Redesigning a nanobody against a HicA family toxin

The target is a HicA family toxin from a type II toxin-antitoxin system of Burkholderia cepacia.

Target sequence: MKTKHARTLSAIYTKPTLGGIVFADIEALVVALGGSIHEGAGSRIAFELNGTRRYLHRPHPGKEAKRYQVEDVRDWFNEMGIKP

The site includes the target's N-terminal residues Met1, Lys2 and His5, a helix bearing Glu27 and Val31 to Leu33, a loop at Gly34 and Gly35, and a strand bearing Ser36, Ile37 and Glu39. Asn50, Arg58 and Ile82 also contribute.

The binder is a 123-residue nanobody that meets this surface through its loops CDR1, CDR2 and CDR3. Numbering runs sequentially along each chain, without an antibody scheme.

Starting nanobody: QVQLQESGGGLVQAGGSLRLTCALSERVSDNYILGWFRQPPGKEREFVASLALEVGYTHYTDSVKGRFTISRDNAENTLYLQMNSLKTEDTAVYYCAAKRPTRYGGFGDGFYWGQGTQVTVSS

Folding the sequences together gives this model.
Amino acid sequence: MKTKHARTLSAIYTKPTLGGIVFADIEALVVALGGSIHEGAGSRIAFELNGTRRYLHRPHPGKEAKRYQVEDVRDWFNEMGIKP
Amino acid sequence: QVQLQESGGGLVQAGGSLRLTCALSERVSDNYILGWFRQPPGKEREFVASLALEVGYTHYTDSVKGRFTISRDNAENTLYLQMNSLKTEDTAVYYCAAKRPTRYGGFGDGFYWGQGTQVTVSS
Repeated sequence: MKTKHARTLSAIYTKPTLGGIVFADIEALVVALGGSIHEGAGSRIAFELNGTRRYLHRPHPGKEAKRYQVEDVRDWFNEMGIKP
Repeated sequence: QVQLQESGGGLVQAGGSLRLTCALSERVSDNYILGWFRQPPGKEREFVASLALEVGYTHYTDSVKGRFTISRDNAENTLYLQMNSLKTEDTAVYYCAAKRPTRYGGFGDGFYWGQGTQVTVSS
């Protein structure tokens, strides 16, 4: 696993939940895992991986994922067995 | 464009093992997703296993978890599927697949496919 993806995955699992994770780095990790990103209206997107989806909004104006989004991705990854 | 060729299929008794081999015509970049699919008689092609090269992540369909193992030999440009504890429902044509990753796209889009190898599991 490339060092950047390993750092992103570790950061997603850090407790208490971090507020500084760049959303695009989560997108890149999902793609690297074999998933895809589906664009919706406005800031809406869906992550798809292993036949499941998670619906999110890209942050605007900032770049950082909200803590509740990080927690949702963490739970989703845990259900799929994707761990640091 | 990468070309894929499967081998190692055949007739095997239930409970037995087979190892499928997929030769890739060239080395693919680390961001490729490699996988195995199968088409049972009279059914549509279905996902079996995948290996995301960049992150080393493997995923399996539920019916093969614990019995099948996907792996690769980067030096030989070869993907493997080790199939243990075979069941009659594993009977299918097995396809090797490689996907050039896209940031955006539909599920299953962009795979390059092999020609397939028949696996028949008899009781």

Each step makes replacements in the nanobody and is compared with the best design so far. All structures and outcomes here are computed predictions, judged at the interface, rather than measurements.

1. Problem: What do Thr102Ser and Phe111Tyr, both in CDR3, do to the starting design?

Solution: The ranking is essentially unchanged, so the starting design stays. Thr102 grazes target Val31, and the smaller serine grazes Val31 and Gly35. Neither aromatic ring at 111 makes a lasting target contact, so these conservative changes probably have little to disturb.

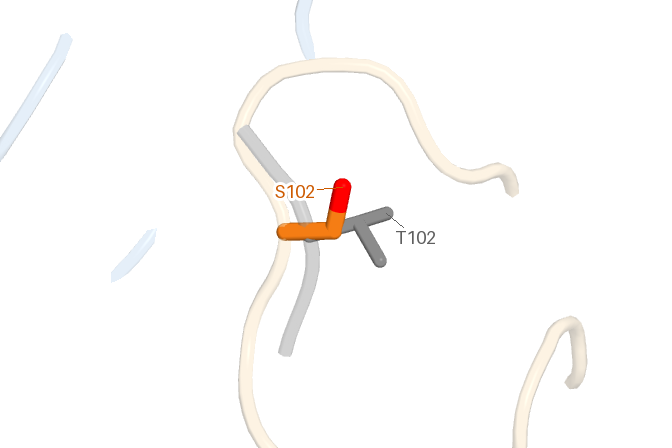
Thr102Ser is shown with no target residue near enough to draw; close-ups use gray for old side chains, orange for new ones and blue for the target. Throughout, dashed lines are the polar contacts of just the one model drawn; some don't hold up in repeat predictions, and the text doesn't count them.

2. Problem: How does CDR3 respond to Pro101Leu with Gly105Leu?

Solution: The pair ranks far lower and is dropped. Pro101 only brushes target Val31, while Gly105 makes a backbone hydrogen bond to target Ser36. The variant cannot be placed reliably. Both replacements alter backbone flexibility, and their effects cannot be separated here.

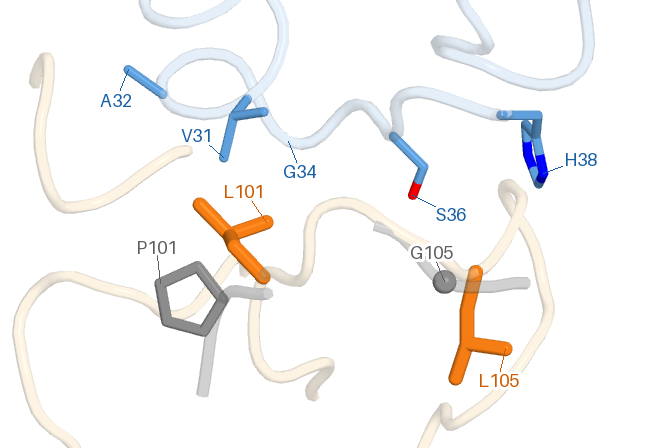
Pro101Leu and Gly105Leu are shown with target Val31, Ala32, Gly34, Ser36 and His38.

3. Problem: What follows from Val55Ile in CDR2 and Pro101Gly in CDR3?

Solution: They are predicted to destabilize the complex greatly and are discarded. Val55 nestles against target Met1, His5, Ala32 and Leu33, but the variant's position is uncertain. Isoleucine may crowd that patch, or glycine may loosen CDR3.

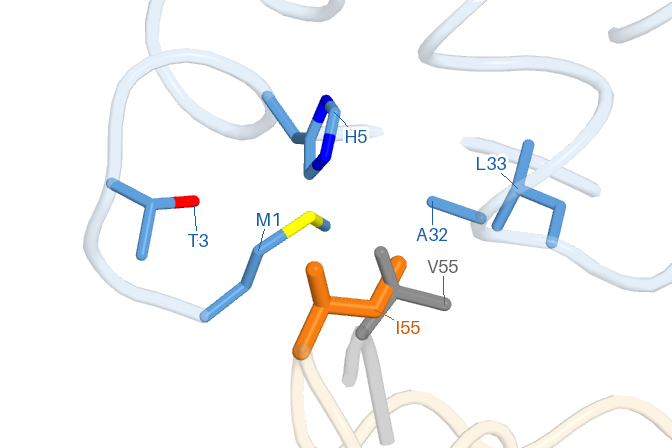
Val55Ile is shown with target Met1, Thr3, His5, Ala32 and Leu33.

4. Problem: How does Ile33Leu in CDR1 fare alongside Gly105Lys in CDR3?

Solution: The combination is computed to be highly unfavorable and is not kept. Ile33 rests on target Gly34, where the absence of a side chain allows a close approach. No dependable arrangement emerges for the variant. Leucine's different branching might fit poorly, or lysine might disrupt the turn at 105 beside target Ser36.

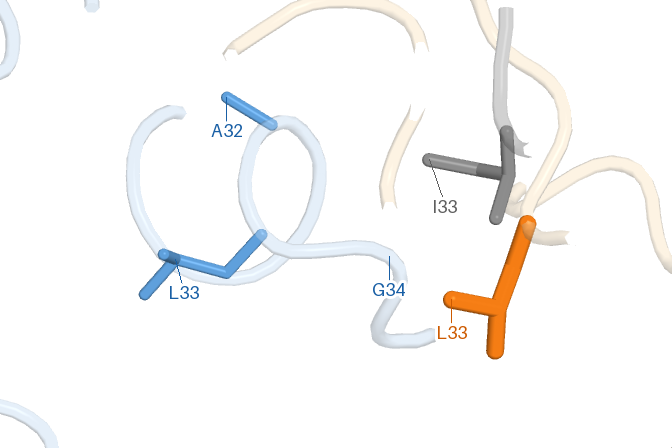
Ile33Leu is shown with target Ala32, Leu33 and Gly34.

5. Problem: What happens with Val55Pro in CDR2 and Pro101Ser in CDR3?

Solution: This variant ranks far below the starting design, which remains in place. Its docking is too uncertain to read contacts from. Proline could bend CDR2 away from Val55's seat on target Ala32 and Leu33, while serine removes a backbone restraint near target Val31.

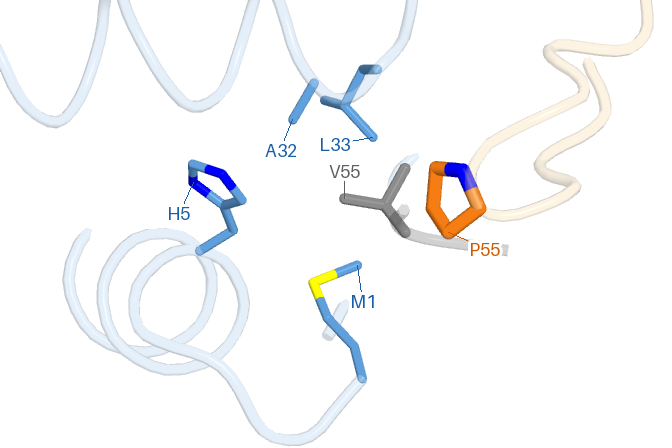
Val55Pro is shown with target Met1, His5, Ala32 and Leu33.

6. Problem: What is the effect of Ala52Pro in CDR2 plus Phe107Gly in CDR3?

Solution: A large destabilization is predicted, and both are set aside. Ala52 lies against target Leu33, and Phe107 just reaches target Glu48. The variant has no trustworthy placement. Proline may distort CDR2, or losing the phenyl ring may deprive CDR3 of internal support.

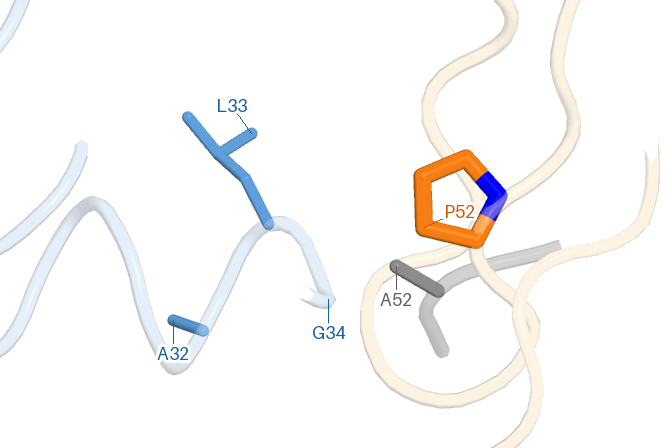
Ala52Pro is shown with target Ala32, Leu33 and Gly34.

7. Problem: What comes of Arg100Lys and Pro101Leu, neighbours in CDR3?

Solution: The pair ranks higher and becomes the best design so far. Neither residue at 100 holds a target contact. Where proline only skimmed target Val31, Leu101 packs against Val31, Ala32 and Gly34, a plausible hydrophobic gain. Nanobody Arg103 adds a salt bridge to target Glu39. Meanwhile, the nanobody loses Ile33's packing on Gly34, Tyr104's hydrogen bond to Glu39 and Gly105's to Ser36. Since Leu101 is tolerated here, Gly105Leu becomes the likelier cause of the drop in step 2.

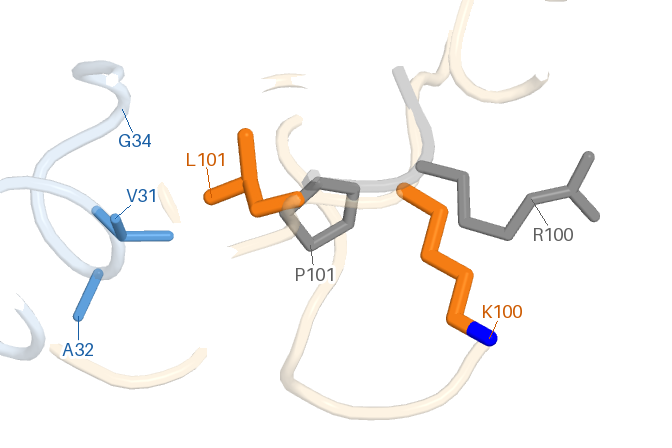
Pro101Leu and Arg100Lys are shown with target Val31, Ala32 and Gly34.

8. Problem: How do Arg103Thr and Tyr104Val affect CDR3?

Solution: They are computed to be strongly unfavorable, so the step 7 design stands. Arg103 forms salt bridges with target Glu27 and Glu39, and both packs against Ile37 and hydrogen-bonds with it backbone to backbone. Tyr104 leans on target Glu39. The variant's placement is unresolved, but a short, neutral threonine could not supply those salt bridges, which may explain the fall.

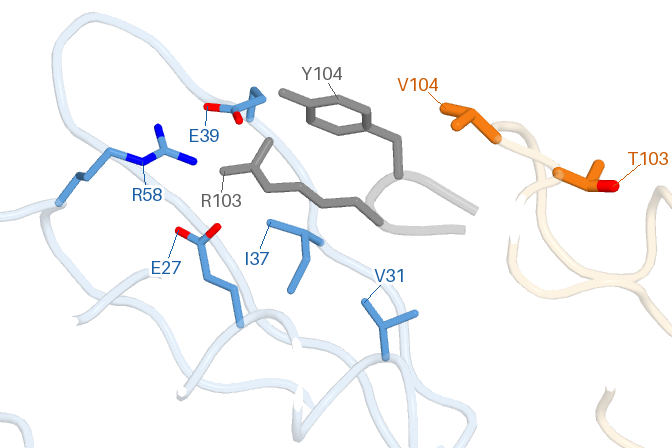
Arg103Thr and Tyr104Val, overlaid on the earlier design's pose, are shown with target Glu27, Val31, Ile37, Glu39 and Arg58.

9. Problem: Where do Lys99Arg and Leu101Lys, both in CDR3, leave the design?

Solution: Together they are predicted to stabilize the complex, and both carry forward. Lys99 had no persistent partner, whereas Arg99 hydrogen-bonds to the backbone of target Gly34. Arginine's longer reach and extra donors probably suit this exposed backbone. Lys101 keeps only target Val31 from leucine's contacts, and nanobody Ile33 settles back onto Gly34. Neither replacement can be credited alone.

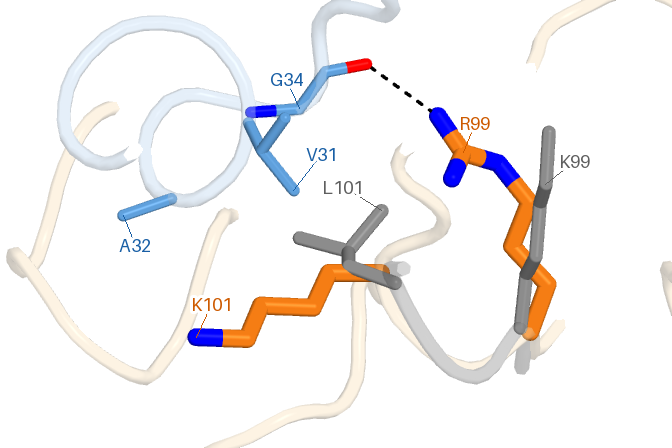
Leu101Lys and Lys99Arg are shown with target Val31, Ala32 and Gly34.

10. Problem: What results from Arg103Lys with Tyr104Trp in CDR3?

Solution: The variant ranks lower, leaving the step 9 design ahead. Lys103 retains the salt bridge to target Glu27 and both interactions with Ile37, and adds packing on Val31, but loses the bridge to Glu39. Trp104 covers target Ile37 as well as Glu39. Lysine's compact charged tip seems less able than arginine's broad one to span two glutamates, though tryptophan may share responsibility.

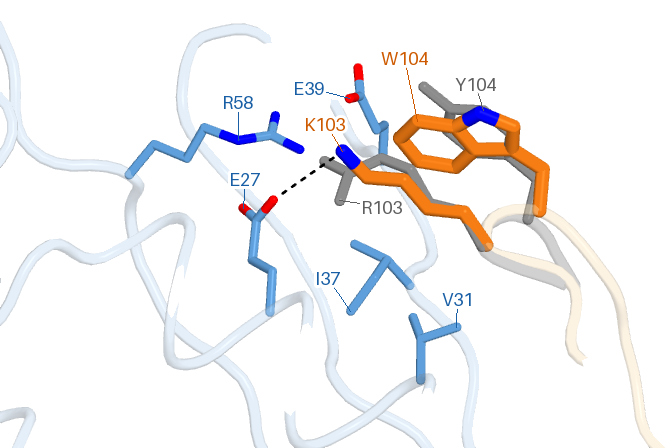
Arg103Lys and Tyr104Trp are shown with target Glu27, Val31, Ile37, Glu39 and Arg58.

11. Problem: What do Lys101Ala and Tyr104Asp bring to CDR3?

Solution: The change is computed to be favorable, giving a new best design so far. Ala101 still packs on target Val31, so a methyl group appears sufficient. Asp104 gives up tyrosine's packing on target Glu39 and only brushes Ser36. In CDR2, Glu54 recovers the salt bridge to target Lys2 seen at the start, while losing contact with Ala32. The contacts at the replaced positions do not readily explain the gain.

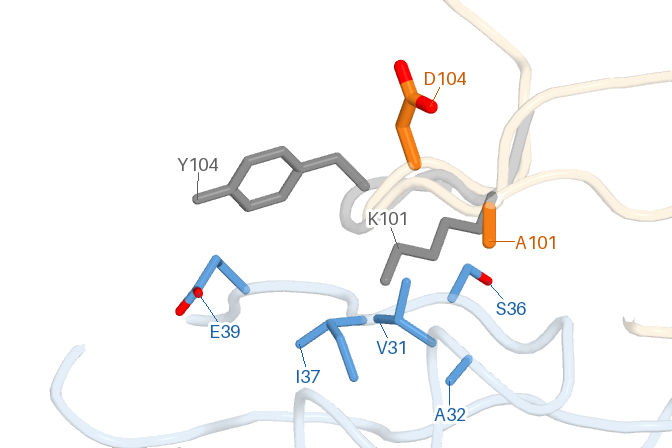
Lys101Ala and Tyr104Asp are shown with target Val31, Ala32, Ser36, Ile37 and Glu39.

12. Problem: How does the design take Tyr57Ala in CDR2 with Arg103Asp in CDR3?

Solution: It ranks much lower, and neither is retained. Tyr57 packs on target Leu33 and Ile82 and hydrogen-bonds to Asn50, a reach that alanine lacks. Aspartate at 103 would bring a negative charge toward target Glu27 and Glu39. Either could account for the lack of a credible docked structure.

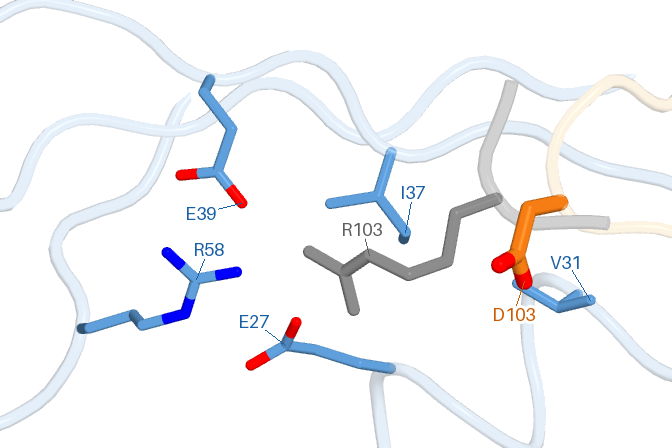
Arg103Asp is shown with target Glu27, Val31, Ile37, Glu39 and Arg58.

13. Problem: What about Tyr57Lys in CDR2 and Gly105Pro in CDR3?

Solution: The prediction is a sharply destabilized complex, so the step 11 design stays. The variant finds no convincing position. Lysine would put a charge where tyrosine's ring meets hydrophobic target Leu33 and Ile82. Proline would stiffen the loop where Gly105 now skims target Gly35 and Ser36.

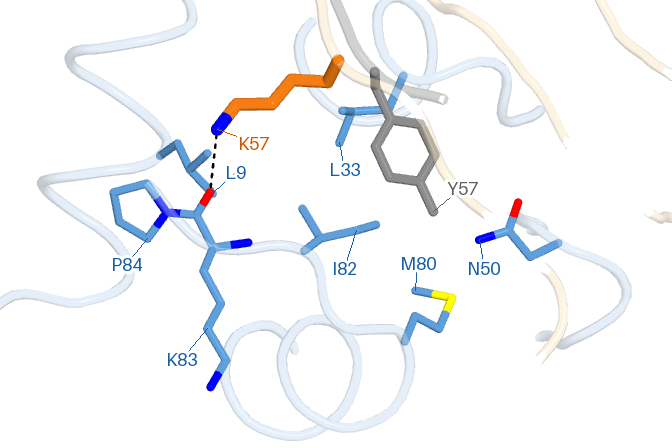
Tyr57Lys is shown with target Leu9, Leu33, Asn50, Met80, Ile82, Lys83 and Pro84.

14. Problem: What is the outcome of Ala101Asn with Gly105Leu in CDR3?

Solution: The pair ranks far lower and is left behind. Polar Asn101 trades alanine's packing on target Val31 for glancing contacts with Val31, Ala32 and Gly34. Yet Leu105 makes a backbone hydrogen bond to target Ser36, and nanobody Glu54 regains Ala32. These contacts hardly explain so large a drop; strain from replacing the glycine is one possibility.

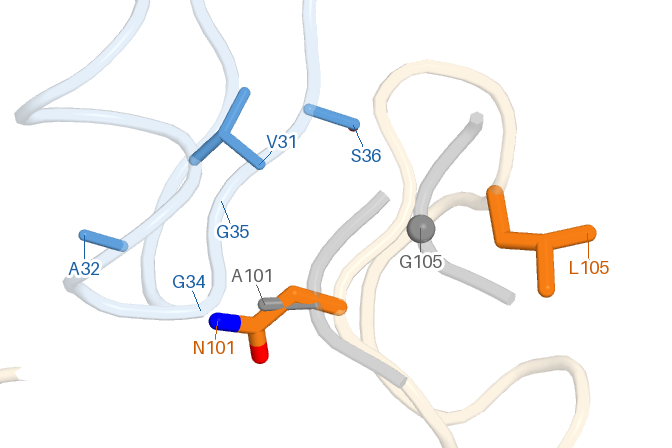
Ala101Asn and Gly105Leu are shown with target Val31, Ala32, Gly34, Gly35 and Ser36.

15. Problem: How do Ala101Ile and Arg103Phe play out in CDR3?

Solution: They are computed to be very unfavorable and go no further. No reliable complex is obtained. Phenylalanine cannot replace Arg103's salt bridges to target Glu27 and Glu39. That seems likelier to matter than bulk beside target Val31, since position 101 has accepted leucine and lysine, although isoleucine branches closer to the backbone.

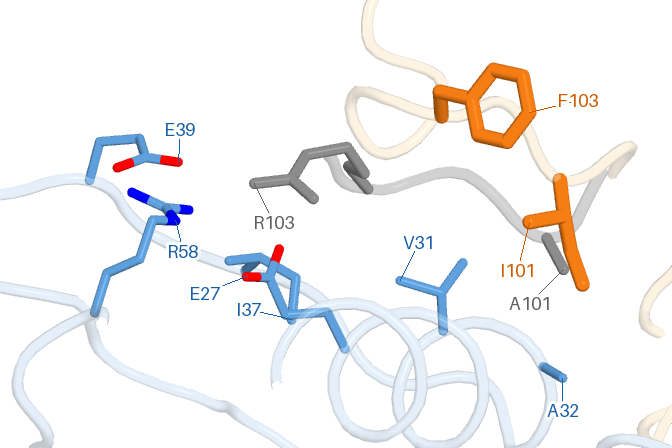
Arg103Phe and Ala101Ile, overlaid on the earlier design's pose, are shown with target Glu27, Val31, Ala32, Ile37, Glu39 and Arg58.

16. Problem: What happens when CDR2 receives Glu54Tyr and His59Lys?

Solution: The ranking falls steeply, and both are rejected. Glu54 packs on target Lys2 and His5, with a salt bridge and backbone hydrogen bond to the first and a hydrogen bond to the second. His59 rests on target Asn50. The variant's orientation is in doubt, perhaps because tyrosine lacks the charge that complements Lys2.

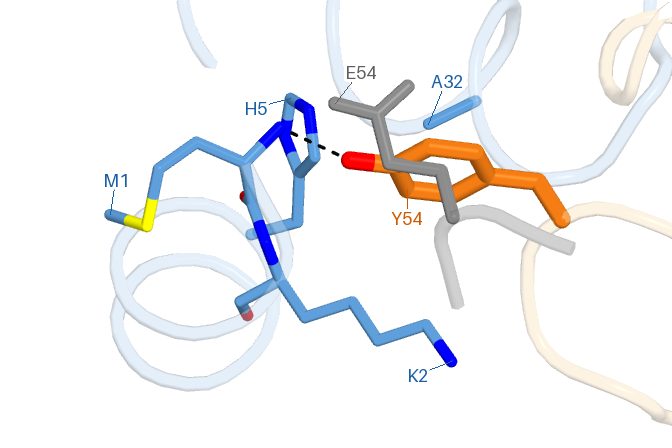
Glu54Tyr is shown with target Met1, Lys2, His5 and Ala32.

17. Problem: What do Ile33Gln in CDR1 and His59Thr in CDR2 produce?

Solution: They are predicted to destabilize the complex severely and are not adopted. The variant cannot be docked with confidence. Glutamine would make the contact with target Gly34 polar, and threonine may be too short to reach target Asn50 as histidine does.

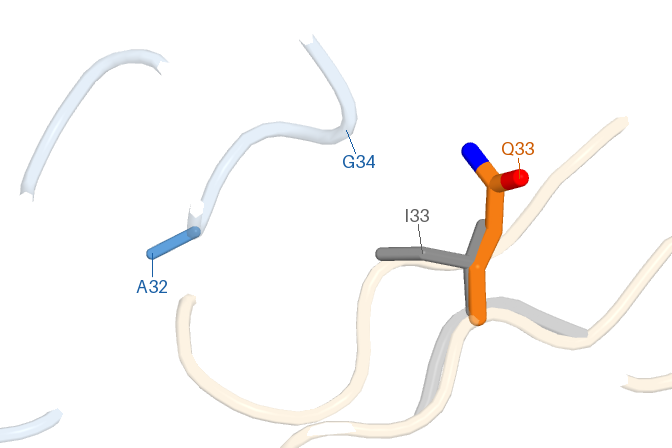
Ile33Gln, overlaid on the earlier design's pose, is shown with target Ala32 and Gly34.

The best design overall comes from step 11. It differs from the start by Lys99Arg, Arg100Lys, Pro101Ala and Tyr104Asp, ranks far higher, and has a confidently predicted interface.

Final nanobody: QVQLQESGGGLVQAGGSLRLTCALSERVSDNYILGWFRQPPGKEREFVASLALEVGYTHYTDSVKGRFTISRDNAENTLYLQMNSLKTEDTAVYYCAARKATRDGGFGDGFYWGQGTQVTVSS

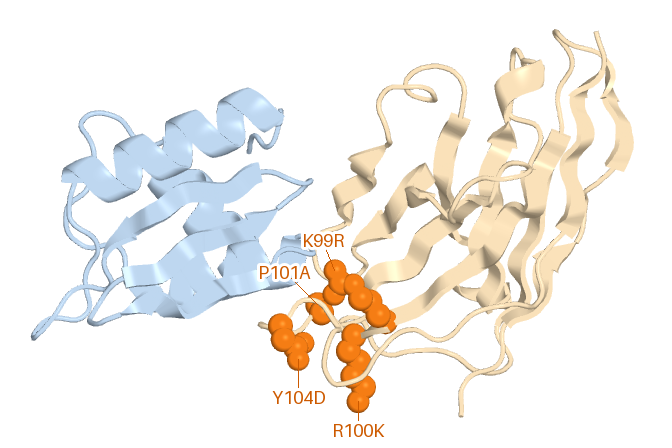
The final complex is shown with the target pale blue, the nanobody pale orange and side chains that differ from the start as orange spheres.

What does this target want from a binder? Because replacements came in pairs, each single-position preference is an inference. In CDR3, the predictions favor arginine at 103, spanning target Glu27 and Glu39 and pairing with Ile37's backbone, despite the like charge of target Arg58 nearby. They also favor arginine at 99, reaching the backbone of target Gly34, and a side chain at 101 that packs on Val31, for which alanine is enough. Position 104 needs no aromatic ring.

In CDR1 and CDR2, the predictions favor the original residues. Ile33, Ala52 and Val55 provide nonpolar packing around target Ala32 to Gly34, and acidic Glu54 meets target Lys2 and His5. Tyr57 offers a ring for target Leu33 and Ile82 and a hydrogen bond to Asn50, which His59 also touches.

The predictions argue against removing the positive charge at 103, replacing Gly105, putting proline at 52 or 55, and stripping the ring from 57 or the acid from 54. Every variant containing one of these changes ranks far lower.